Mutating a nanobody against a Clostridioides difficile oxidoreductase

Target, an SDR family NAD(P)-dependent oxidoreductase from Clostridioides difficile (possibly one domain of it): MRKVALVVGGGRSLGEYLSKHLAKVGYNVAIADLNEDNAKKVAEEIKTEFGCKSVGYGCNAIDERQVISTVKAIENDFDRIDLLVYNAGVAVSNKLTDFGY

Starting nanobody, numbered sequentially along the chain: DVQLQESGGGSVQAGGSLTLSCTASGLISDIALMGWYRQAPGKERELIATILINGITVYKDSVQGRFIITRDNTGDNTKSTVTLQMNRLKPEDTAVYYCNTLGFSDMKETWGQGTRVTVSS

Predicted starting complex, target first:
């Protein structure tokens, strides 16, 4: 059974690259982004380029209720989540320690 | 910019092990990820292992459980070193292995020159 990755912020910039990168290594990819259209576009590109399952979701990642609802929808669509990618970059800060790591 | 130096390739019999090393220098604070690709004769280059800046690792199924990517978190803060421990090597693992990085600021990949791994039966 193919593993499933959820990429938060996966509709743009680094998140988009990582979504495609995970598809390259063999994941089906759920893409969550504030911009639902961007998430869906990246998902379609992944399906076309890699031939794997990918679905885009609109989600405001700072809204815990939306995150929970989105995770449930992903589990319904994919049956599993094996990897969560969140805070993949530090584009808005100087160091990862600024995010409590 | 980031500069990459790869090492550790060579020849080994099937069942053996090799460790590849990739050292990044320069603007290493801009690195979002480091990864390993390989290209067998007559085949397309394939991504086999990645380590993200936050420590998450991912592997292609064909190497899962045999290859281990790690980051050296000790020593010189002007360099970033990633190793690929390759165990239980098979003749189909014969390829040129390339290290790469992705930069945050420009979303551009930087590639090493490659190191050859030969696995004989």
């Amino acid at each position: 059974m193919r593993k499933v990755a959820l990429v938060v912020g996966g509709g743009r910039s680094l998140g988009e690259y990582l979504s495609k990168h995970l598809a390259k290594v063999g994941y089906n990819v759920a893409i969550a982004d504030l911009n639902e259209d961007n998430a869906k576009k990246v998902a379609e590109e992944i399906k076309t380029e890699f031939g794997c399952k990918s679905v885009g979701y609109g989600c405001n990642a700072i809204d815990e209720r939306q995150v929970i609802s989105t995770v449930k929808a992903i589990e319904n669509d994919f049956d599993r989540i094996d990897l969560l990618v969140y805070n993949a970059g530090v584009a808005v800060s100087n160091k990862l320690t600024d995010f409590g790591y | 910019d980031v500069q990459l130096q790869e090492s550790g390739g060579g020849s080994v019999q099937a069942g053996g092990s090799l460790t590849l090393s990739c050292t990044a220098s320069g603007l290493i604070s801009d690195i979002a990820l480091m990864g390993w690709y390989r290209q067998a004769p007559g085949k397309e280059r394939e991504l086999i292992a990645t380590i993200l800046i936050n420590g998450i690792t991912v592997y292609k199924d064909s190497v899962q459980g045999r290859f281990i990517i790690t980051r050296d978190n000790t020593g010189d803060n002007t360099k970033s070193t990633v190793t690929l421990q390759m165990n239980r090597l098979k003749p189909e693992d014969t390829a040129v292995y390339y290290c790469n990085t992705l930069g945050f600021s420009d979303m551009k990949e930087t590639w090493g020159q490659g190191t050859r791994v030969t696995v004989s039966s």

All structures and effects were computed, not measured, with each variant judged by comparing predicted interfaces.

The first variant, E109L in the nanobody's CDR3, ranked worse than the starting design. Neither sequence could be placed reliably on the target, so no contact explained the cost of replacing an acid with leucine. The starting design remained the baseline.

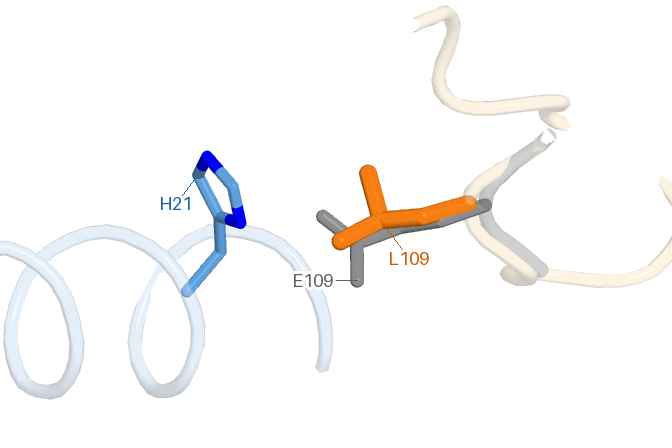
E109L near target H21, with the old binder laid onto the new pose; close-ups show the old side chain in gray, the new one in orange and target residues in blue. These views use one predicted model apiece and draw its polar contacts as dashes; a bond that most other predictions lack is treated as absent in the text.

N54G, in CDR2, was predicted to stabilize the complex and became the baseline. The nanobody now took up a defined position, although G54 made no consistent contact with the target. Glycine may have helped indirectly, by removing bulk or letting the loop bend more freely.

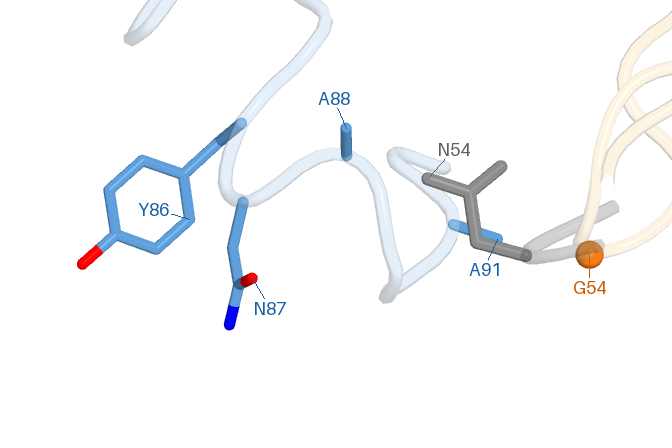
N54G with target Y86, N87, A88 and A91.

With G54K, the nanobody was expected to be a weaker binder. Lysine lay against target G89, where glycine had touched nothing steadily. That contact apparently did not repay the added bulk, added charge or lost flexibility, and G54 stayed.

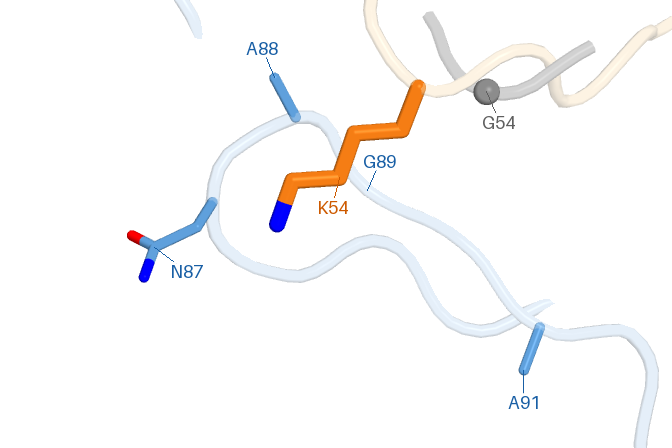
G54K with target N87, A88, G89 and A91.

T50Y, also in CDR2, was predicted to be highly damaging. Threonine had both rested against target H21 and hydrogen-bonded to it, whereas the variant had no reliable placement. Tyrosine also carries a hydroxyl, but at the end of a large ring that was probably too bulky here.

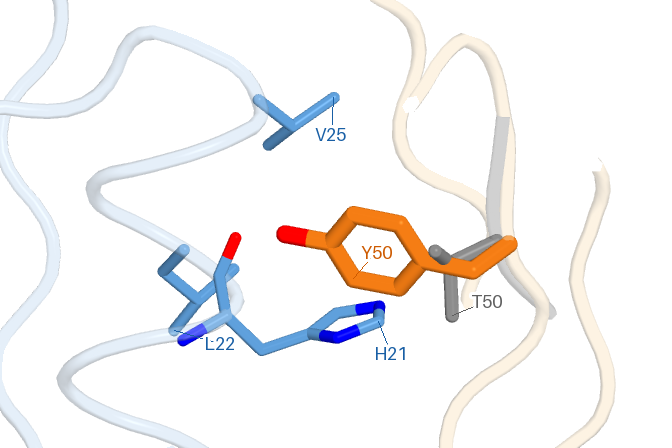
T50Y laid onto the earlier design's pose, with target H21, L22 and V25.

Combining A32G in CDR1 with I53Q in CDR2 gave a variant that ranked far worse. A32 had grazed target L14 and I53 had grazed target A88, and after the change the binding position became uncertain. Both mutations reduced nonpolar surface, but their effects could not be separated.

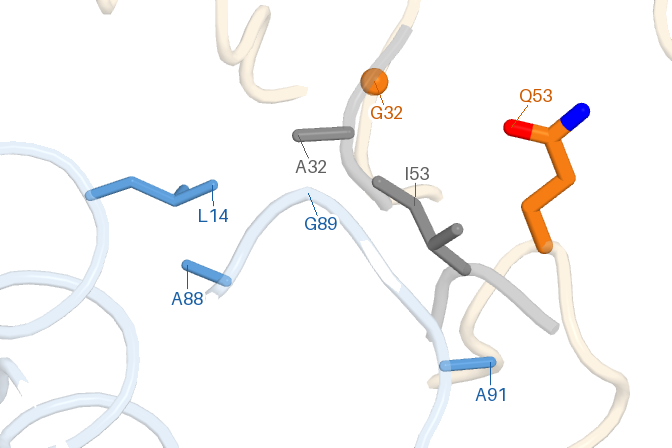
A32G and I53Q laid onto the earlier design's pose, with target L14, A88, G89 and A91.

The CDR2 mutation Y59Q was predicted to destabilize the complex. Glutamine brushed target V25 just as tyrosine had, but M107 in CDR3 lost its contact with target Y17. That distant change suggested that the ring helped set how the nanobody sat.

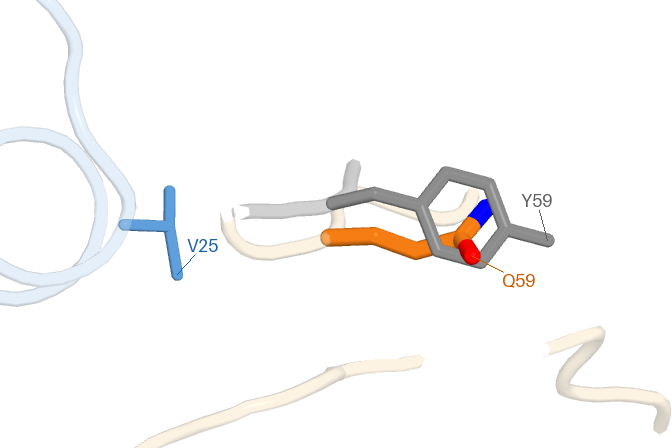
Y59Q with target V25.

L102P, in CDR3, was expected to make a much weaker binder. Leucine had nestled against target Y17, and the proline variant found no convincing position. Proline offers less nonpolar reach and constrains the backbone, and either could have been responsible.

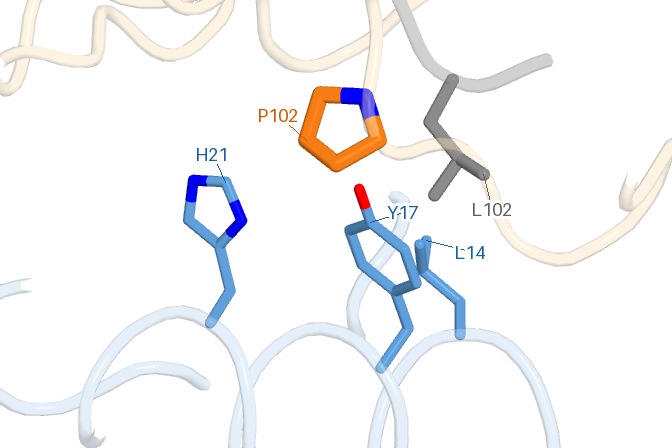
L102P laid onto the earlier design's pose, with target L14, Y17 and H21.

At the same position, L102F was predicted to be advantageous and was carried forward. Phenylalanine kept the contact with target Y17 and also reached target L14, while the nanobody's M107 lost contact with both. A broad aromatic ring plausibly suited this pair of hydrophobic helix side chains better than leucine did.

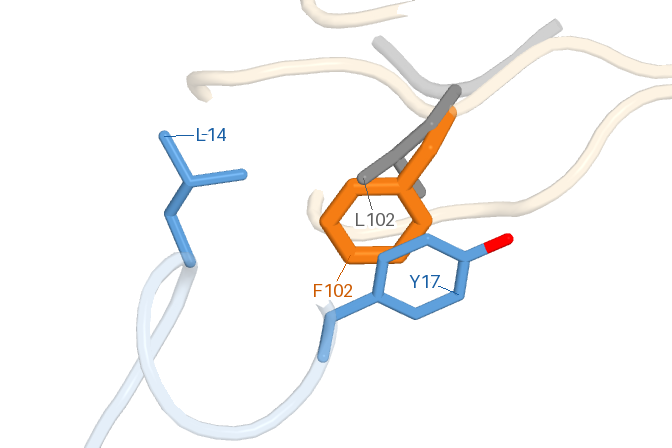
L102F with target L14 and Y17.

Nearby in CDR3, F104S ranked better and joined the baseline. Phenylalanine had pressed against target L14, whereas serine only skimmed it, and the nanobody's M107 regained its contact with that leucine. With F102 already on L14, a second ring may have been crowding the site.

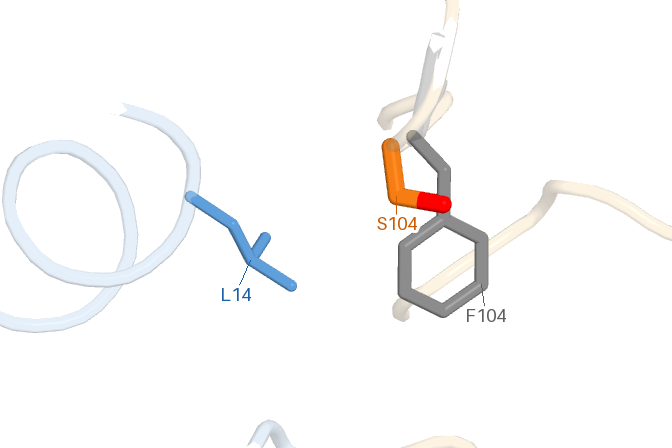
F104S with target L14.

Together, F102S and E109Y were predicted to destabilize the complex severely. F102 had covered target L14 and Y17, while E109 had lain against Y17 and hydrogen-bonded to it. The variant could not be placed reliably. Both mutations altered partners of the same target tyrosine, so neither could be blamed alone.

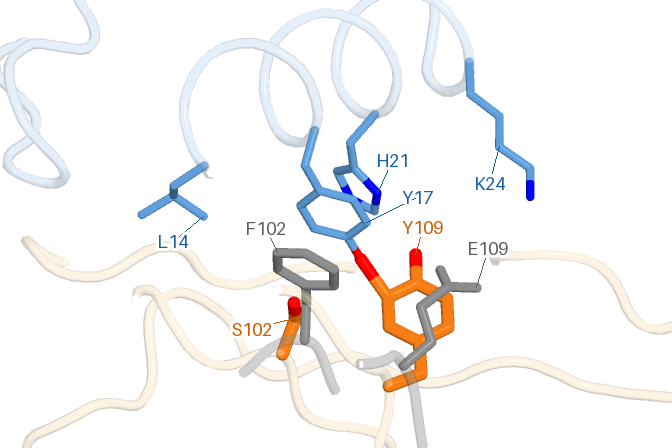
F102S and E109Y with target L14, Y17, H21 and K24.

F102N by itself also ranked far worse. The ring's contacts with target L14 and Y17 gave way to an uncertain binding position. A small polar amide was presumably a poor cover for these side chains, supporting the case for a large hydrophobic residue at 102.

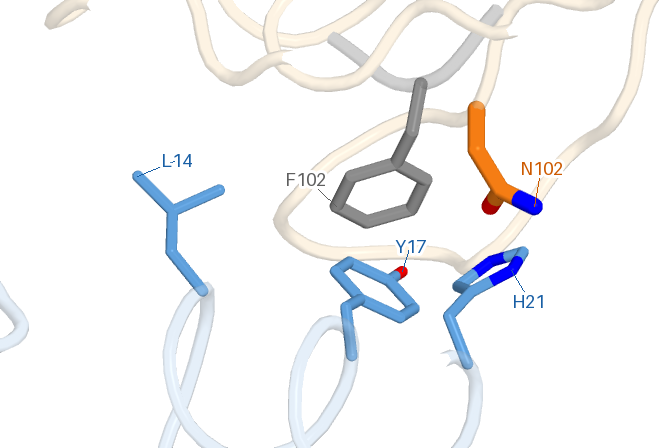
F102N with target L14, Y17 and H21.

The T50H variant was expected to be a much weaker binder. Threonine's snug, hydrogen-bonded fit to target H21 was lost, and no dependable pose replaced it. Histidine can form hydrogen bonds too, so, as with tyrosine, size and geometry seemed the likelier problem.

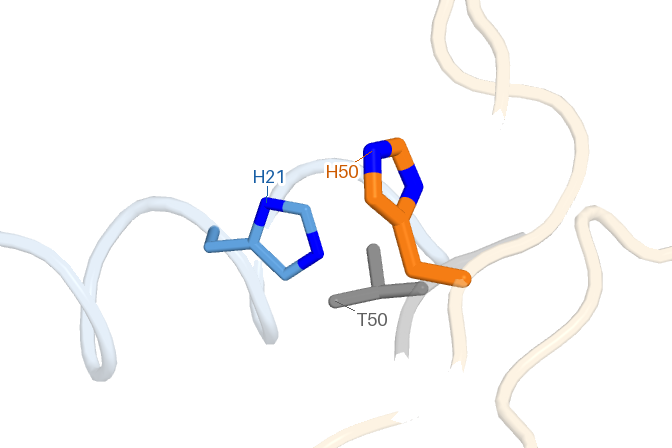
T50H with target H21.

The pair A32V and I53R was predicted to stabilize the complex, and both entered the baseline. Valine sat against target L14, as alanine by then did, but offered more nonpolar surface. At 53, a light touch on target G89 became a light touch on target A88, with no salt bridge seen for the arginine. Fuller packing on L14 was a plausible reason for the gain, though neither mutation was tested alone.

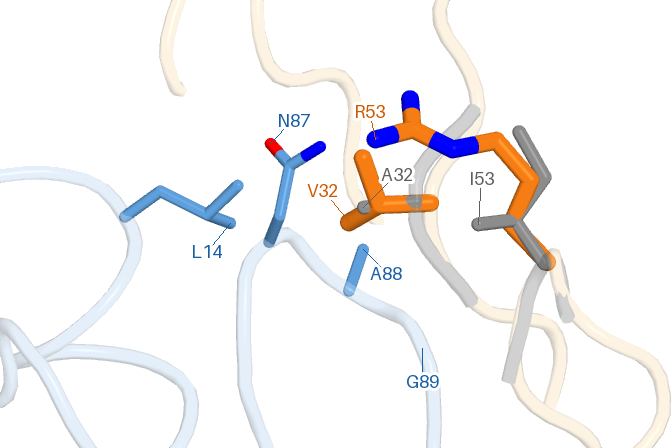
A32V and I53R with target L14, N87, A88 and G89.

Y59F was predicted to be tolerated, ranking about level with the baseline, and was not adopted. The glancing contact with target V25 persisted, although the nanobody's V58 lost its contact with target L22. The tyrosine hydroxyl seemed dispensable as long as the ring remained.

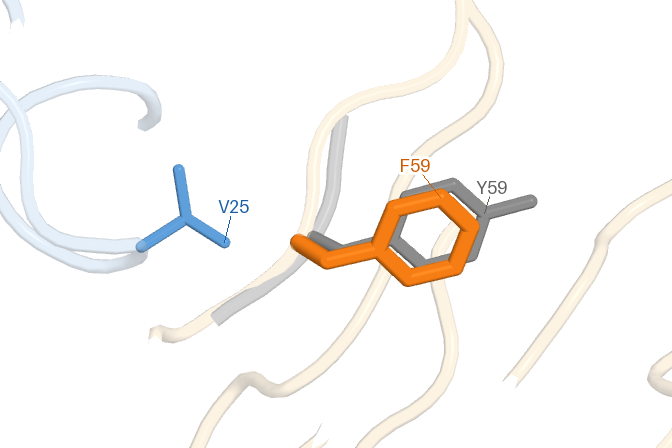
Y59F with target V25.

L52V, in CDR2, ranked far worse. Leucine had just reached target L18, whereas the shorter valine brushed target G89, and the nanobody's L33 gained a contact with L18. These modest shifts did not explain so large a penalty for a conservative mutation.

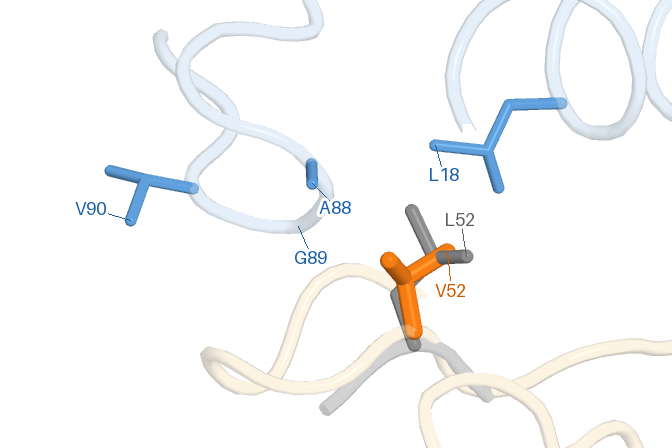
L52V with target L18, A88, G89 and V90.

A variant carrying T50S and F102N was expected to be a weaker binder. Serine preserved both the packing and the hydrogen bond with target H21. Asparagine still met target Y17 but no longer L14, and on Y17 the nanobody's M107 gained packing while E109 lost it. The earlier F102N result made that mutation the likelier cause. The penalty was milder this time, but the baseline had changed, so serine could not be credited.

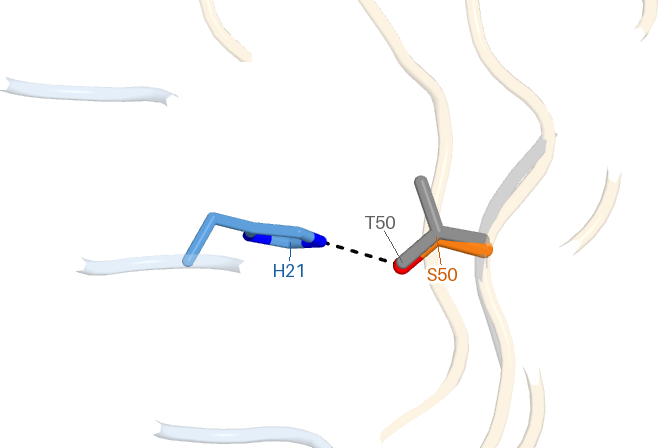
T50S with target H21.

In CDR1, L33P was predicted to be highly damaging. Leucine had leaned on target H21, and the variant had no well-defined placement. Proline may have both removed that packing and distorted the backbone beside V32.

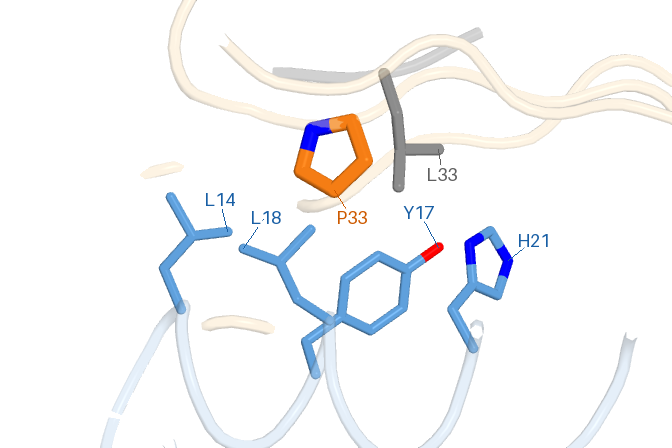
L33P with target L14, Y17, L18 and H21.

G54D was predicted to destabilize the complex strongly. Unlike glycine, aspartate engaged the target, lying against V90 and hydrogen-bonding to the backbone of V92. However, the nanobody's framework residue Y37 lost its hydrogen bond to target K24. As with lysine, a new local contact came with a poorer overall result, perhaps because a side chain here shifted the loop or the whole nanobody.

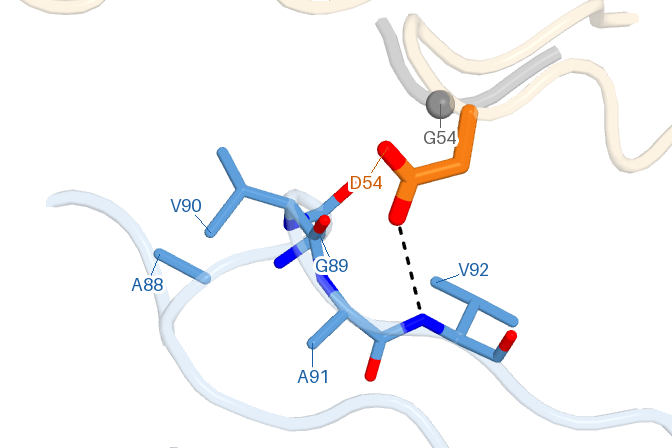
G54D with target A88, G89, V90, A91 and V92.

Y59V ranked worse, leaving the baseline unchanged. Valine still grazed target V25, and the nanobody's K60 gained a contact with it, so the contacts did not account for the decline. Taken with the glutamine and phenylalanine variants, the result suggested that position 59 preferred an aromatic ring over mere hydrophobicity.

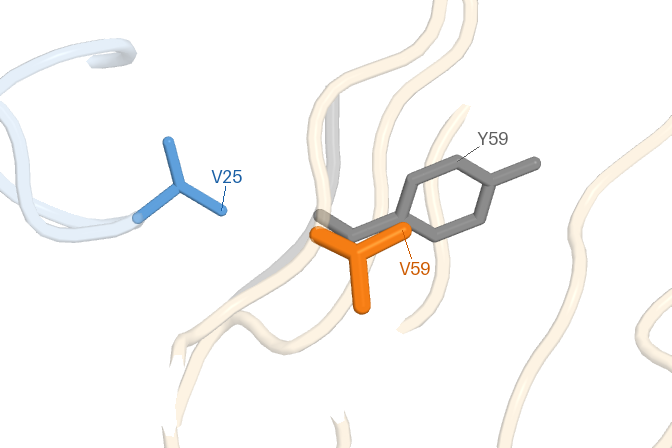
Y59V with target V25.

The best design carried A32V, I53R, N54G, L102F and F104S. It ranked far better than the starting nanobody and had a confidently predicted interface, although whether it really binds remained unknown.

Final sequence: DVQLQESGGGSVQAGGSLTLSCTASGLISDIVLMGWYRQAPGKERELIATILRGGITVYKDSVQGRFIITRDNTGDNTKSTVTLQMNRLKPEDTAVYYCNTFGSSDMKETWGQGTRVTVSS

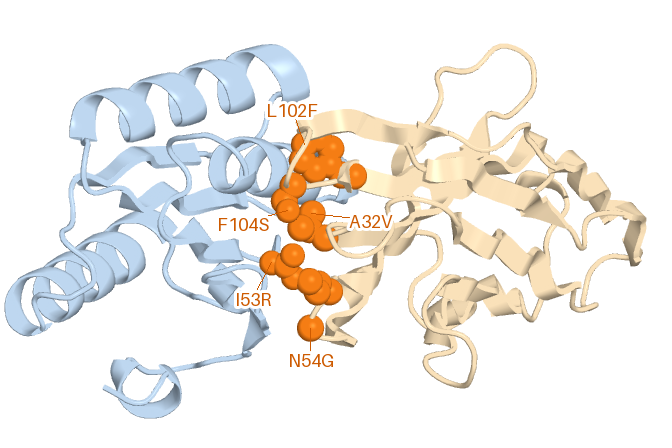
The whole final complex, with the target in pale blue, the nanobody in pale orange and side chains that differ from the start as orange spheres.

Overall, the predictions favored a binder that covered the target's helical surface from L14 to V25. At one end, target L14 and Y17 were best served by a large hydrophobic ring at nanobody position 102, with V32 also on L14 and M107 on the adjacent target S13. The acid E109 packed against target Y17 and hydrogen-bonded to it, and neither variant that replaced it ranked well. In the middle, target H21 was met by the hydrophobic L33 and L47 and by T50, whose short, hydroxyl-bearing side chain supplied a hydrogen bond. At the other end, the nanobody's L47 lay on target K24 and V25, and its V58 on target L22, V25 and Y27. Framework residues Y37 and K60 hydrogen-bonded to target K24, the latter through the target's backbone. These framework contacts and V58 were never tested by mutation.

Around that core, the predictions favored leucine over valine at 52, glycine at 54, an aromatic residue at 59 and serine over phenylalanine at 104. They disfavored rings at 50, proline at 33 or 102, small polar residues at 102 and charged side chains at 54. Extra contacts with the target's G89 to V92 stretch came only in variants that ranked worse, so the predictions favored preserving the fit along the helix over reaching for them.